# Substitutions in an antibody Fv directed at RelE toxin

The target is the RelE toxin of the RelEB toxin-antitoxin system from Pseudomonadota.

Target sequence: MLTVIETAMFRRYADAVWDDEERMEFVDFIAANPEAGDVIPGAAPLRKVRWAREGMGKRGGVRVIYFATLADGTVSLLIVYPKAKTEDLSPAFLRELRKMFKE

Starting Fv, numbered sequentially along each chain: VH: QVQLQQWGAGLLKPSETLSLTCAVYGGSVSLYAWSWIRQPPGKGLEWIGEIELGGFINYNPSLKSRVTMSVDTSKNQFSLKVSSVTAADTAVYFCARLAETPNFIVVWGKGTTVTVSS VL: QSVLTQPPSASGTPGQRVSISCSGSSSNSGFNRVWWYQQLPGTAPKLLIFSNNKRPSGVPDRFSGSKSGTSASLAISGLRSEDEADYYCAAADSNTFDKVFGTGTKVTVL

Backbone model:
């Protein structure tokens, strides 16, 4: 299992979409399955993974943007969005996310 | 510590565009997320929207069709425009900074009173 | 669209305890964390409680928050005349990220 790094932006959005138990469930999953998400065309090495929010009511799933650095044994979580909000992120926004990772 | 100073036209006619500006001191506009909130006279607070790093913007869906937010990094400012105003847009408008963790409003501007004539 | 409902008013005498409720409008609402703001007359709101029950530096410990299920509460113990203000809960909708403010509570010190 890889070490998961939560960025400040990820924490910002994760606080809205999950309680602590749901968040830990995702973190455990991605730590064990770092390549579960698809590489985003035009924004490598960023990946996008879908995650279901099982539970009460009709809360839709979420999308998590992340990348893995297998040589360092880490997975960096960048942002999480509920599906109902938006599925497409602008190329400019994805470039800003990559800059945060390279810095 | 971050301080906010805001200004804009205080009196508008129906159908005009509201334009407000918030200047950021003690920090970079590029390093934080920002928000606009309004409060009609004698009423509660209404979130208008927020600007994230990289220019990603979340709008209140009830206002989204009429609202535009932007950042000017060269002036260290962010701005709000509300098109096609009516008397219902009469309110005190606040600019604000969000904390990075937790992700919520922590610093408020002093407010700008906007009145739309009937 | 999510709504946070508060009582329109609450009152107490100096030294008493006042509690303000904050309730989501839907049983499946995704309000995981609640914020509280104090707004003194003629001023901008000030952060009072964050993430359900945490106080920023400089906020007296007589202000406390809690959350249980879909309901949150702000308590003011040792009520003082300077606590007379409007109080708002706030949260982010877990499905839309929309920030939502509660309907507001005017606290009066008798």
């Amino acid at each position: 299992m890889l070490t998961v790094i939560e960025t400040a932006m990820f924490r910002r959005y994760a606080d809205a979409v999950w309680d602590d138990e749901e968040r830990m469930e995702f973190v455990d999953f991605i730590a064990a399955n770092p390549e579960a998400g698809d590489v985003i065309p035009g924004a490598a090495p960023l990946r996008k993974v879908r995650w279901a929010r099982e539970g009460m009511g009709k809360r839709g799933g979420v999308r998590v943007i992340y990348f893995a650095t297998l040589a360092d044994g880490t997975v960096s979580l960048l942002i999480v969005y509920p599906k109902a909000k938006t599925e497409d992120l602008s190329p400019a926004f994805l470039r800003e996310l990559r800059k945060m990772f390279k810095e | 510590q971050v301080q906010l100073q805001q200004w804009g036209a205080g009196l508008l006619k129906p159908s005009e565009t509201l334009s407000l500006t918030c200047a950021v001191y003690g920090g970079s506009v590029s390093l934080y997320a920002w928000s606009w909130i309004r409060q009609p006279p004698g009423k509660g607070l209404e979130w208008i929207g927020e600007i994230e790093l990289g220019g990603f913007i979340n709008y209140n869906p009830s206002l989204k069709s009429r609202v535009t937010m932007s950042v000017d990094t060269s002036k260290n400012q962010f701005s709000l425009k509300v098109s096609s105003v009516t008397a219902a847009d009469t309110a005190v408008y606040f600019c604000a900074r969000l904390a990075e963790t937790p992700n919520f409003i922590v610093v408020w501007g002093k407010g700008t009173t906007v009145t739309v004539s009937s | 669209q999510s709504v946070l409902t508060q009582p329109p008013s609450a009152s107490g005498t100096p030294g008493q305890r006042v509690s303000i409720s904050c309730s989501g409008s839907s049983s499946n609402s995704g309000f995981n964390r609640v914020w509280w703001y104090q707004q003194l007359p003629g001023t901008a709101p000030k952060l009072l409680i964050f993430s359900n029950n945490k106080r920023p530096s400089g906020v007296p410990d007589r202000f406390s928050g809690s959350k249980s299920g879909t309901s949150a509460s702000l308590a003011i113990s040792g009520l003082r005349s300077e606590d007379e203000a409007d109080y708002y809960c706030a949260a982010a909708d877990s499905n839309t990220f929309d920030k939502v403010f509660g309907t507001g509570t005017k606290v009066t010190v008798l």

All structures and effects on binding described here come from computational prediction, not laboratory measurement.

Trial 1. In the VL Asn95→Asp variant, the predicted interaction with the target is weakened. This CDR-L3 substitution turns a neutral amide into a similarly sized carboxylate. Neither Fv can be placed reliably on the target, so contacts cannot explain the loss. The starting Fv remains the working design.

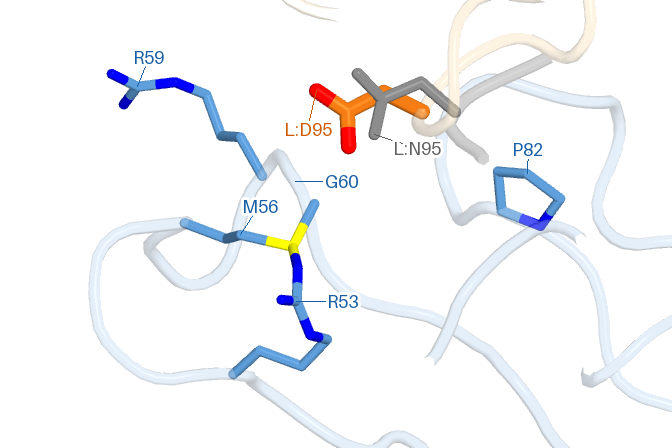
VL Asn95→Asp is shown with the old side chain in gray, the new one in orange, and target residues including Arg53, Arg59 and Pro82 in blue. The close-ups each come from a single predicted structure, whose polar contacts are dashed; a bond that most other predictions lack is treated as absent in the text.

Trial 2. The VH Ala99→Tyr variant is predicted to underperform the working design. A bulky phenol-bearing side chain replaces a methyl group in CDR-H3, but with the binding geometry uncertain before and after, the cause is unresolved. Alanine stays.

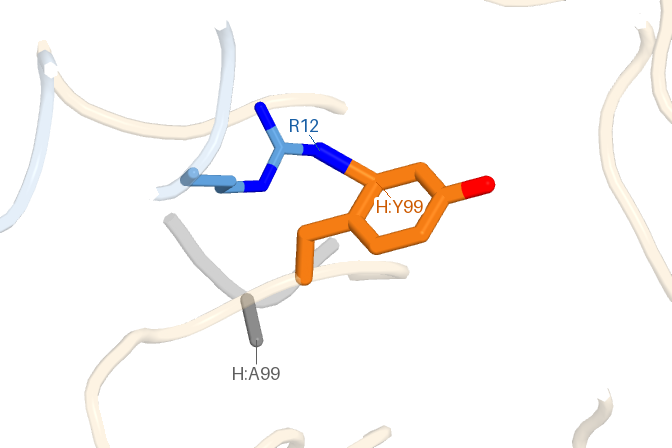
VH Ala99→Tyr is shown near target Arg12, with the old binder overlaid on the new pose.

Trial 3. VL Arg33→Tyr is classified by the prediction as affinity-reducing. CDR-L1 trades a positive charge for an aromatic ring, and again neither complex is defined well enough to interpret. Arginine is retained.

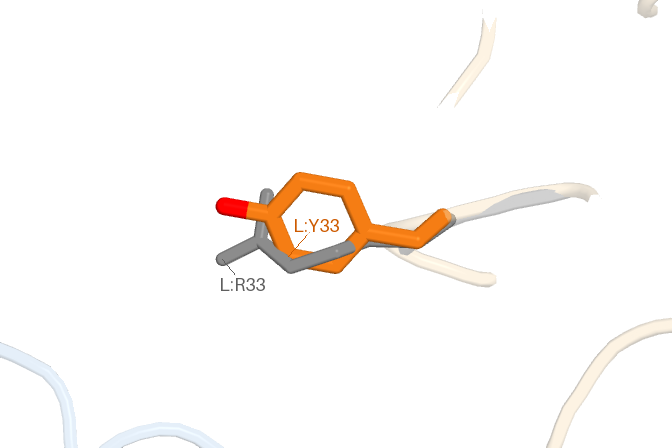
VL Arg33→Tyr is shown with the old binder overlaid on the new pose and no target residue close enough to draw.

Trial 4. If the binder undergoes VL Thr96→Gln, its complex with the target is expected to form less readily. Glutamine is longer and more flexible than this CDR-L3 threonine, but neither yields trustworthy contacts to compare. The substitution is dropped.

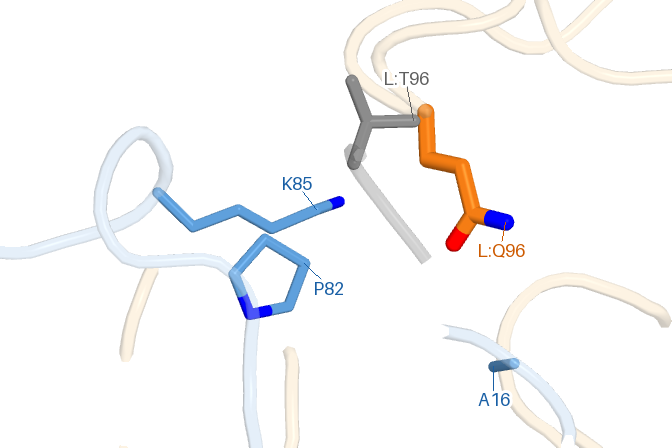
VL Thr96→Gln is shown with target Ala16, Pro82 and Lys85.

Trial 5. Bearing VH Gly55→Glu, the Fv is predicted to bind more strongly. The previously uncertain complex becomes well defined, with this CDR-H2 glutamate resting against target Ala92 and Phe93. Its methylene groups may supply packing against that nonpolar helical surface which glycine cannot offer. The variant becomes the working design.

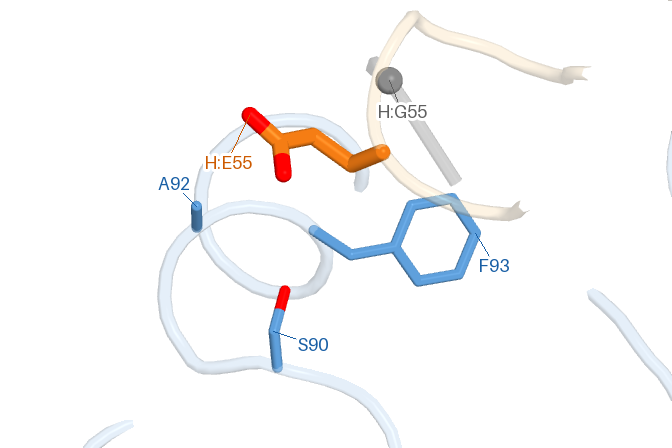
VH Gly55→Glu is shown with target Ser90, Ala92 and Phe93.

Trial 6. Against the target, the VH Leu53→Tyr variant is predicted to perform far worse than the working design. The CDR-H2 leucine nestles among target Met9, Phe93 and Met100, whereas the tyrosine variant has no dependable placement. A larger, rigid ring probably fits this hydrophobic patch poorly. Leucine stays.

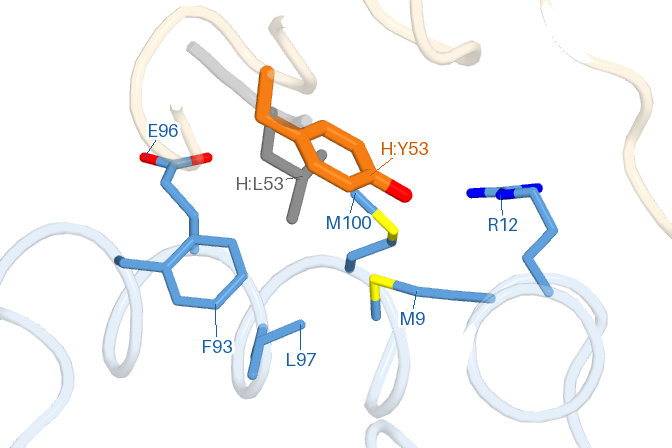
VH Leu53→Tyr is shown with target residues including Met9, Phe93 and Met100.

Trial 7. In the VL Arg33→Leu variant, the modelled interaction is weakened. Although near the like-charged target Arg23, the arginine forms salt bridges with target Asp15 and Asp20 and hydrogen bonds to the target backbone at Asp15 and Trp18. Leucine leaves the complex uncertain, perhaps because a short, wholly nonpolar side chain is ill suited to this polar site. It is not kept.

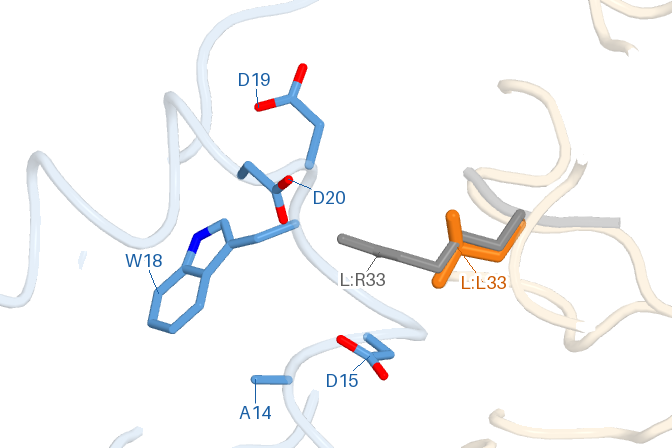
VL Arg33→Leu is shown with target residues including Asp15, Trp18 and Asp20.

Trial 8. The VH Leu53→Phe variant falls far short of the working design in predicted binding. Leucine's fit against target Met9, Phe93 and Met100 again gives way to an unreliable arrangement. Phenylalanine lacks tyrosine's hydroxyl, so their shared ring is the likely problem. Leucine is retained.

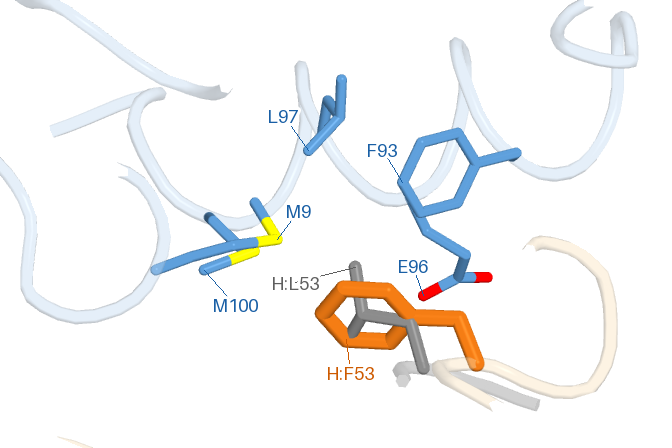
VH Leu53→Phe is shown with target residues including Met9, Phe93 and Met100.

Trial 9. VH Glu55→Asp is computed to be affinity-reducing. Aspartate keeps the charge but is one methylene shorter, and the complex loses its definition. Taken with the glycine result, this suggests that reaching target Ala92 and Phe93 matters more than charge alone. Glutamate stays.

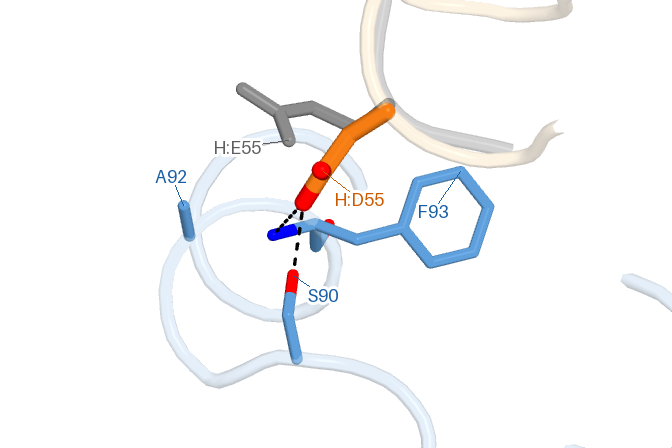
VH Glu55→Asp is shown with target Ser90, Ala92 and Phe93.

Trial 10. If the binder undergoes VH Glu52→Tyr, its complex is expected to form about as readily. The CDR-H2 glutamate touches target Met9 and Tyr13, hydrogen-bonds to the latter, and forms a salt bridge with target Arg12. Tyrosine instead lies against target Met9 and Arg12. Elsewhere, the VH Ala99 backbone gains a hydrogen bond to target Arg12, while VL Arg33 loses its bond to the target Trp18 backbone. Gains and losses appear to cancel, and glutamate is retained.

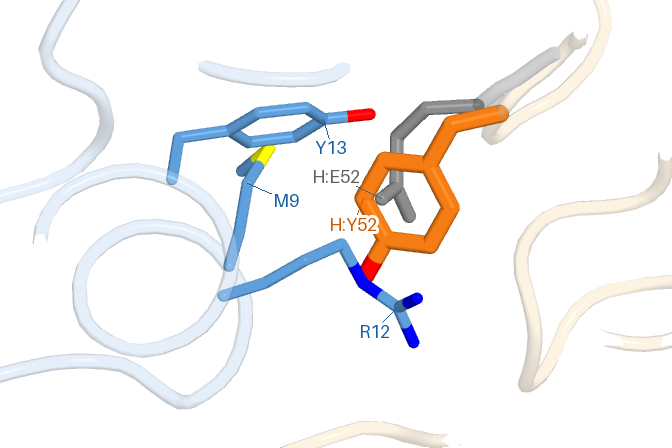
VH Glu52→Tyr is shown with target Met9, Arg12 and Tyr13.

Trial 11. Bearing VH Ile57→Glu, the Fv is predicted to bind far less strongly. This CDR-H2 isoleucine only grazes target Lys85, yet with glutamate the Fv cannot be positioned with confidence. So light a contact does not explain so large a loss. Isoleucine stays.

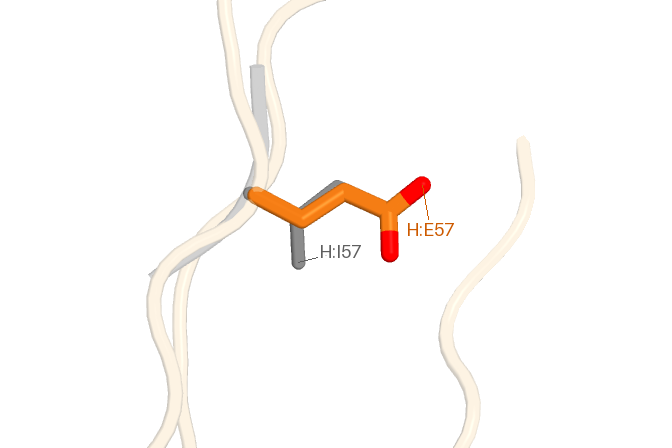
VH Ile57→Glu is overlaid on the earlier design's pose, with no target residue close enough to draw.

Trial 12. Against the target, the VH Pro102→Lys variant is predicted to perform far better than the working design. Proline scarcely reaches target Asp15, whereas lysine packs against it. Its CDR-H3 neighbours also adjust: VH Leu98 now contacts target Arg12, the VH Glu100 backbone hydrogen-bonds to that arginine, and VH Thr101 replaces VH Glu100 against target Ala8. Removing proline's constraint may let the loop settle onto the helix, and a positive charge plausibly suits the nearby aspartate. Lysine is carried forward.

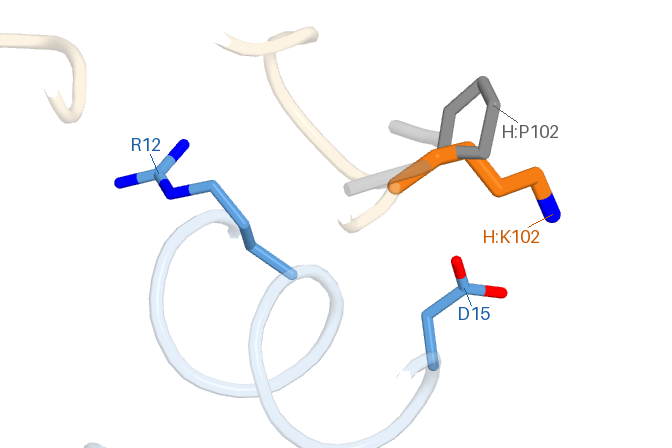
VH Pro102→Lys is shown with target Arg12 and Asp15.

Trial 13. In the VH Asn103→Pro variant, the predicted interaction is essentially preserved. Proline keeps this CDR-H3 position against target Asp15 and Ala16 but gives up hydrogen bonds to target Asp15 and the target Arg12 backbone. A new salt bridge between VH Lys102 and target Asp15 may compensate. The working design keeps asparagine.

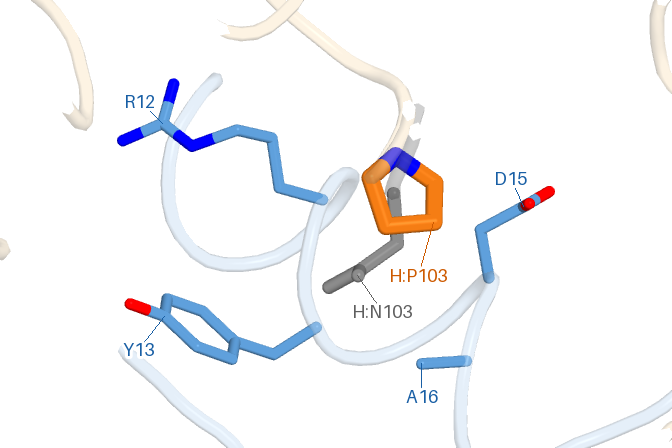
VH Asn103→Pro is shown with target Arg12, Tyr13, Asp15 and Ala16.

Trial 14. VL Arg33→Tyr, now made in the current working design, roughly matches it in predicted binding. Tyrosine retains packing against target Asp15 but loses arginine's salt bridges and hydrogen bonds, which therefore seem dispensable here. The contrast with trial 3 suggests that the effect depends on the rest of the binder. Arginine stays.

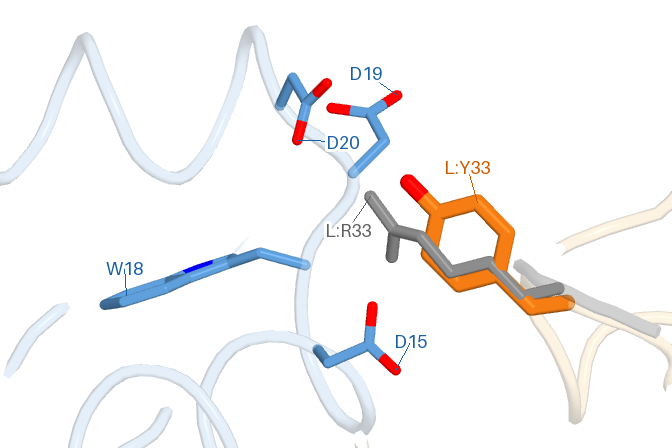
VL Arg33→Tyr is shown with target Asp15, Trp18, Asp19 and Asp20.

Trial 15. VL Phe97→Leu is classified by the prediction as affinity-enhancing. The CDR-L3 phenylalanine contacts target Tyr13, Ala16, Val17, Tyr81 and Pro82, of which leucine keeps only Tyr13 and Pro82. The contacts alone do not explain the gain, although a smaller hydrophobic group may fit with less strain. Leucine is adopted.

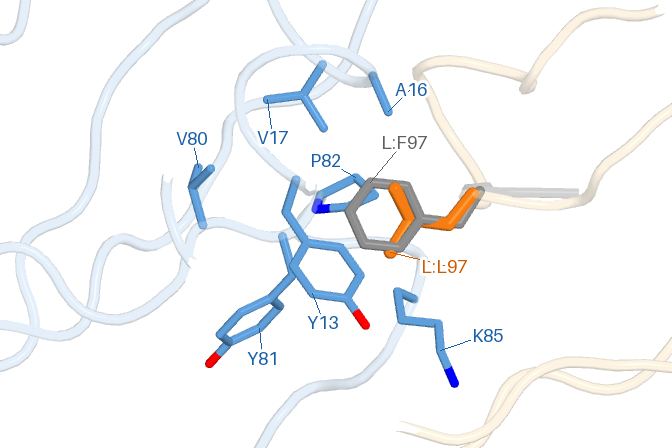
VL Phe97→Leu is shown with target residues including Tyr13, Ala16, Val17, Tyr81 and Pro82.

The best design overall combines VH Gly55→Glu, VH Pro102→Lys and VL Phe97→Leu. Its interface is confidently modelled, and its predicted binding is far better than that of the starting Fv.

Final Fv: VH: QVQLQQWGAGLLKPSETLSLTCAVYGGSVSLYAWSWIRQPPGKGLEWIGEIELGEFINYNPSLKSRVTMSVDTSKNQFSLKVSSVTAADTAVYFCARLAETKNFIVVWGKGTTVTVSS VL: QSVLTQPPSASGTPGQRVSISCSGSSSNSGFNRVWWYQQLPGTAPKLLIFSNNKRPSGVPDRFSGSKSGTSASLAISGLRSEDEADYYCAAADSNTLDKVFGTGTKVTVL

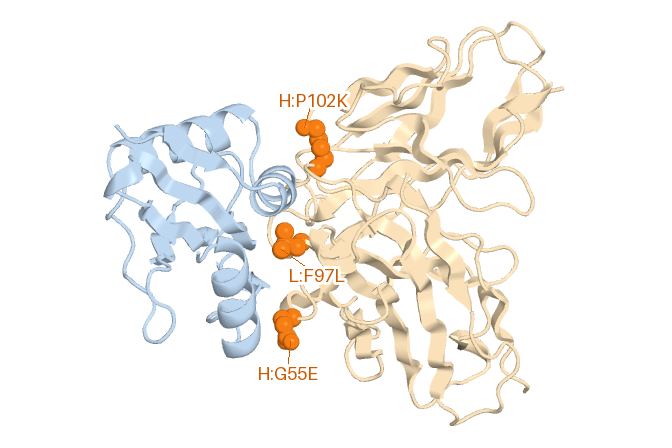
The final complex is shown with the target in pale blue, the binder in pale orange, and side chains that differ from the start as orange spheres.

The predictions favor a binder whose CDR-H2 covers the nonpolar surface around target Met9 and Phe93. They prefer leucine at VH 53 and the reach of glutamate at VH 55, beside VH Phe56, which also packs there but is never varied. In CDR-H3, they favor lysine over proline at VH 102, with the loop lying along the target helix from Ala8 to Ala16. At VL 97, they prefer leucine to phenylalanine against target Tyr13 and Pro82.

Some polar contacts appear exchangeable: VH 52 accepts glutamate or tyrosine, VH 103 accepts asparagine or proline, and VL 33 accepts arginine or, with both VH substitutions present, tyrosine. The predictions argue most strongly against aromatic rings at VH 53 and glutamate at VH 57, and also against aspartate or glycine at VH 55 and leucine at VL 33. Aspartate at VL 95, glutamine at VL 96 and tyrosine at VH 99 are disfavored too, though tested only in the poorly defined starting complex.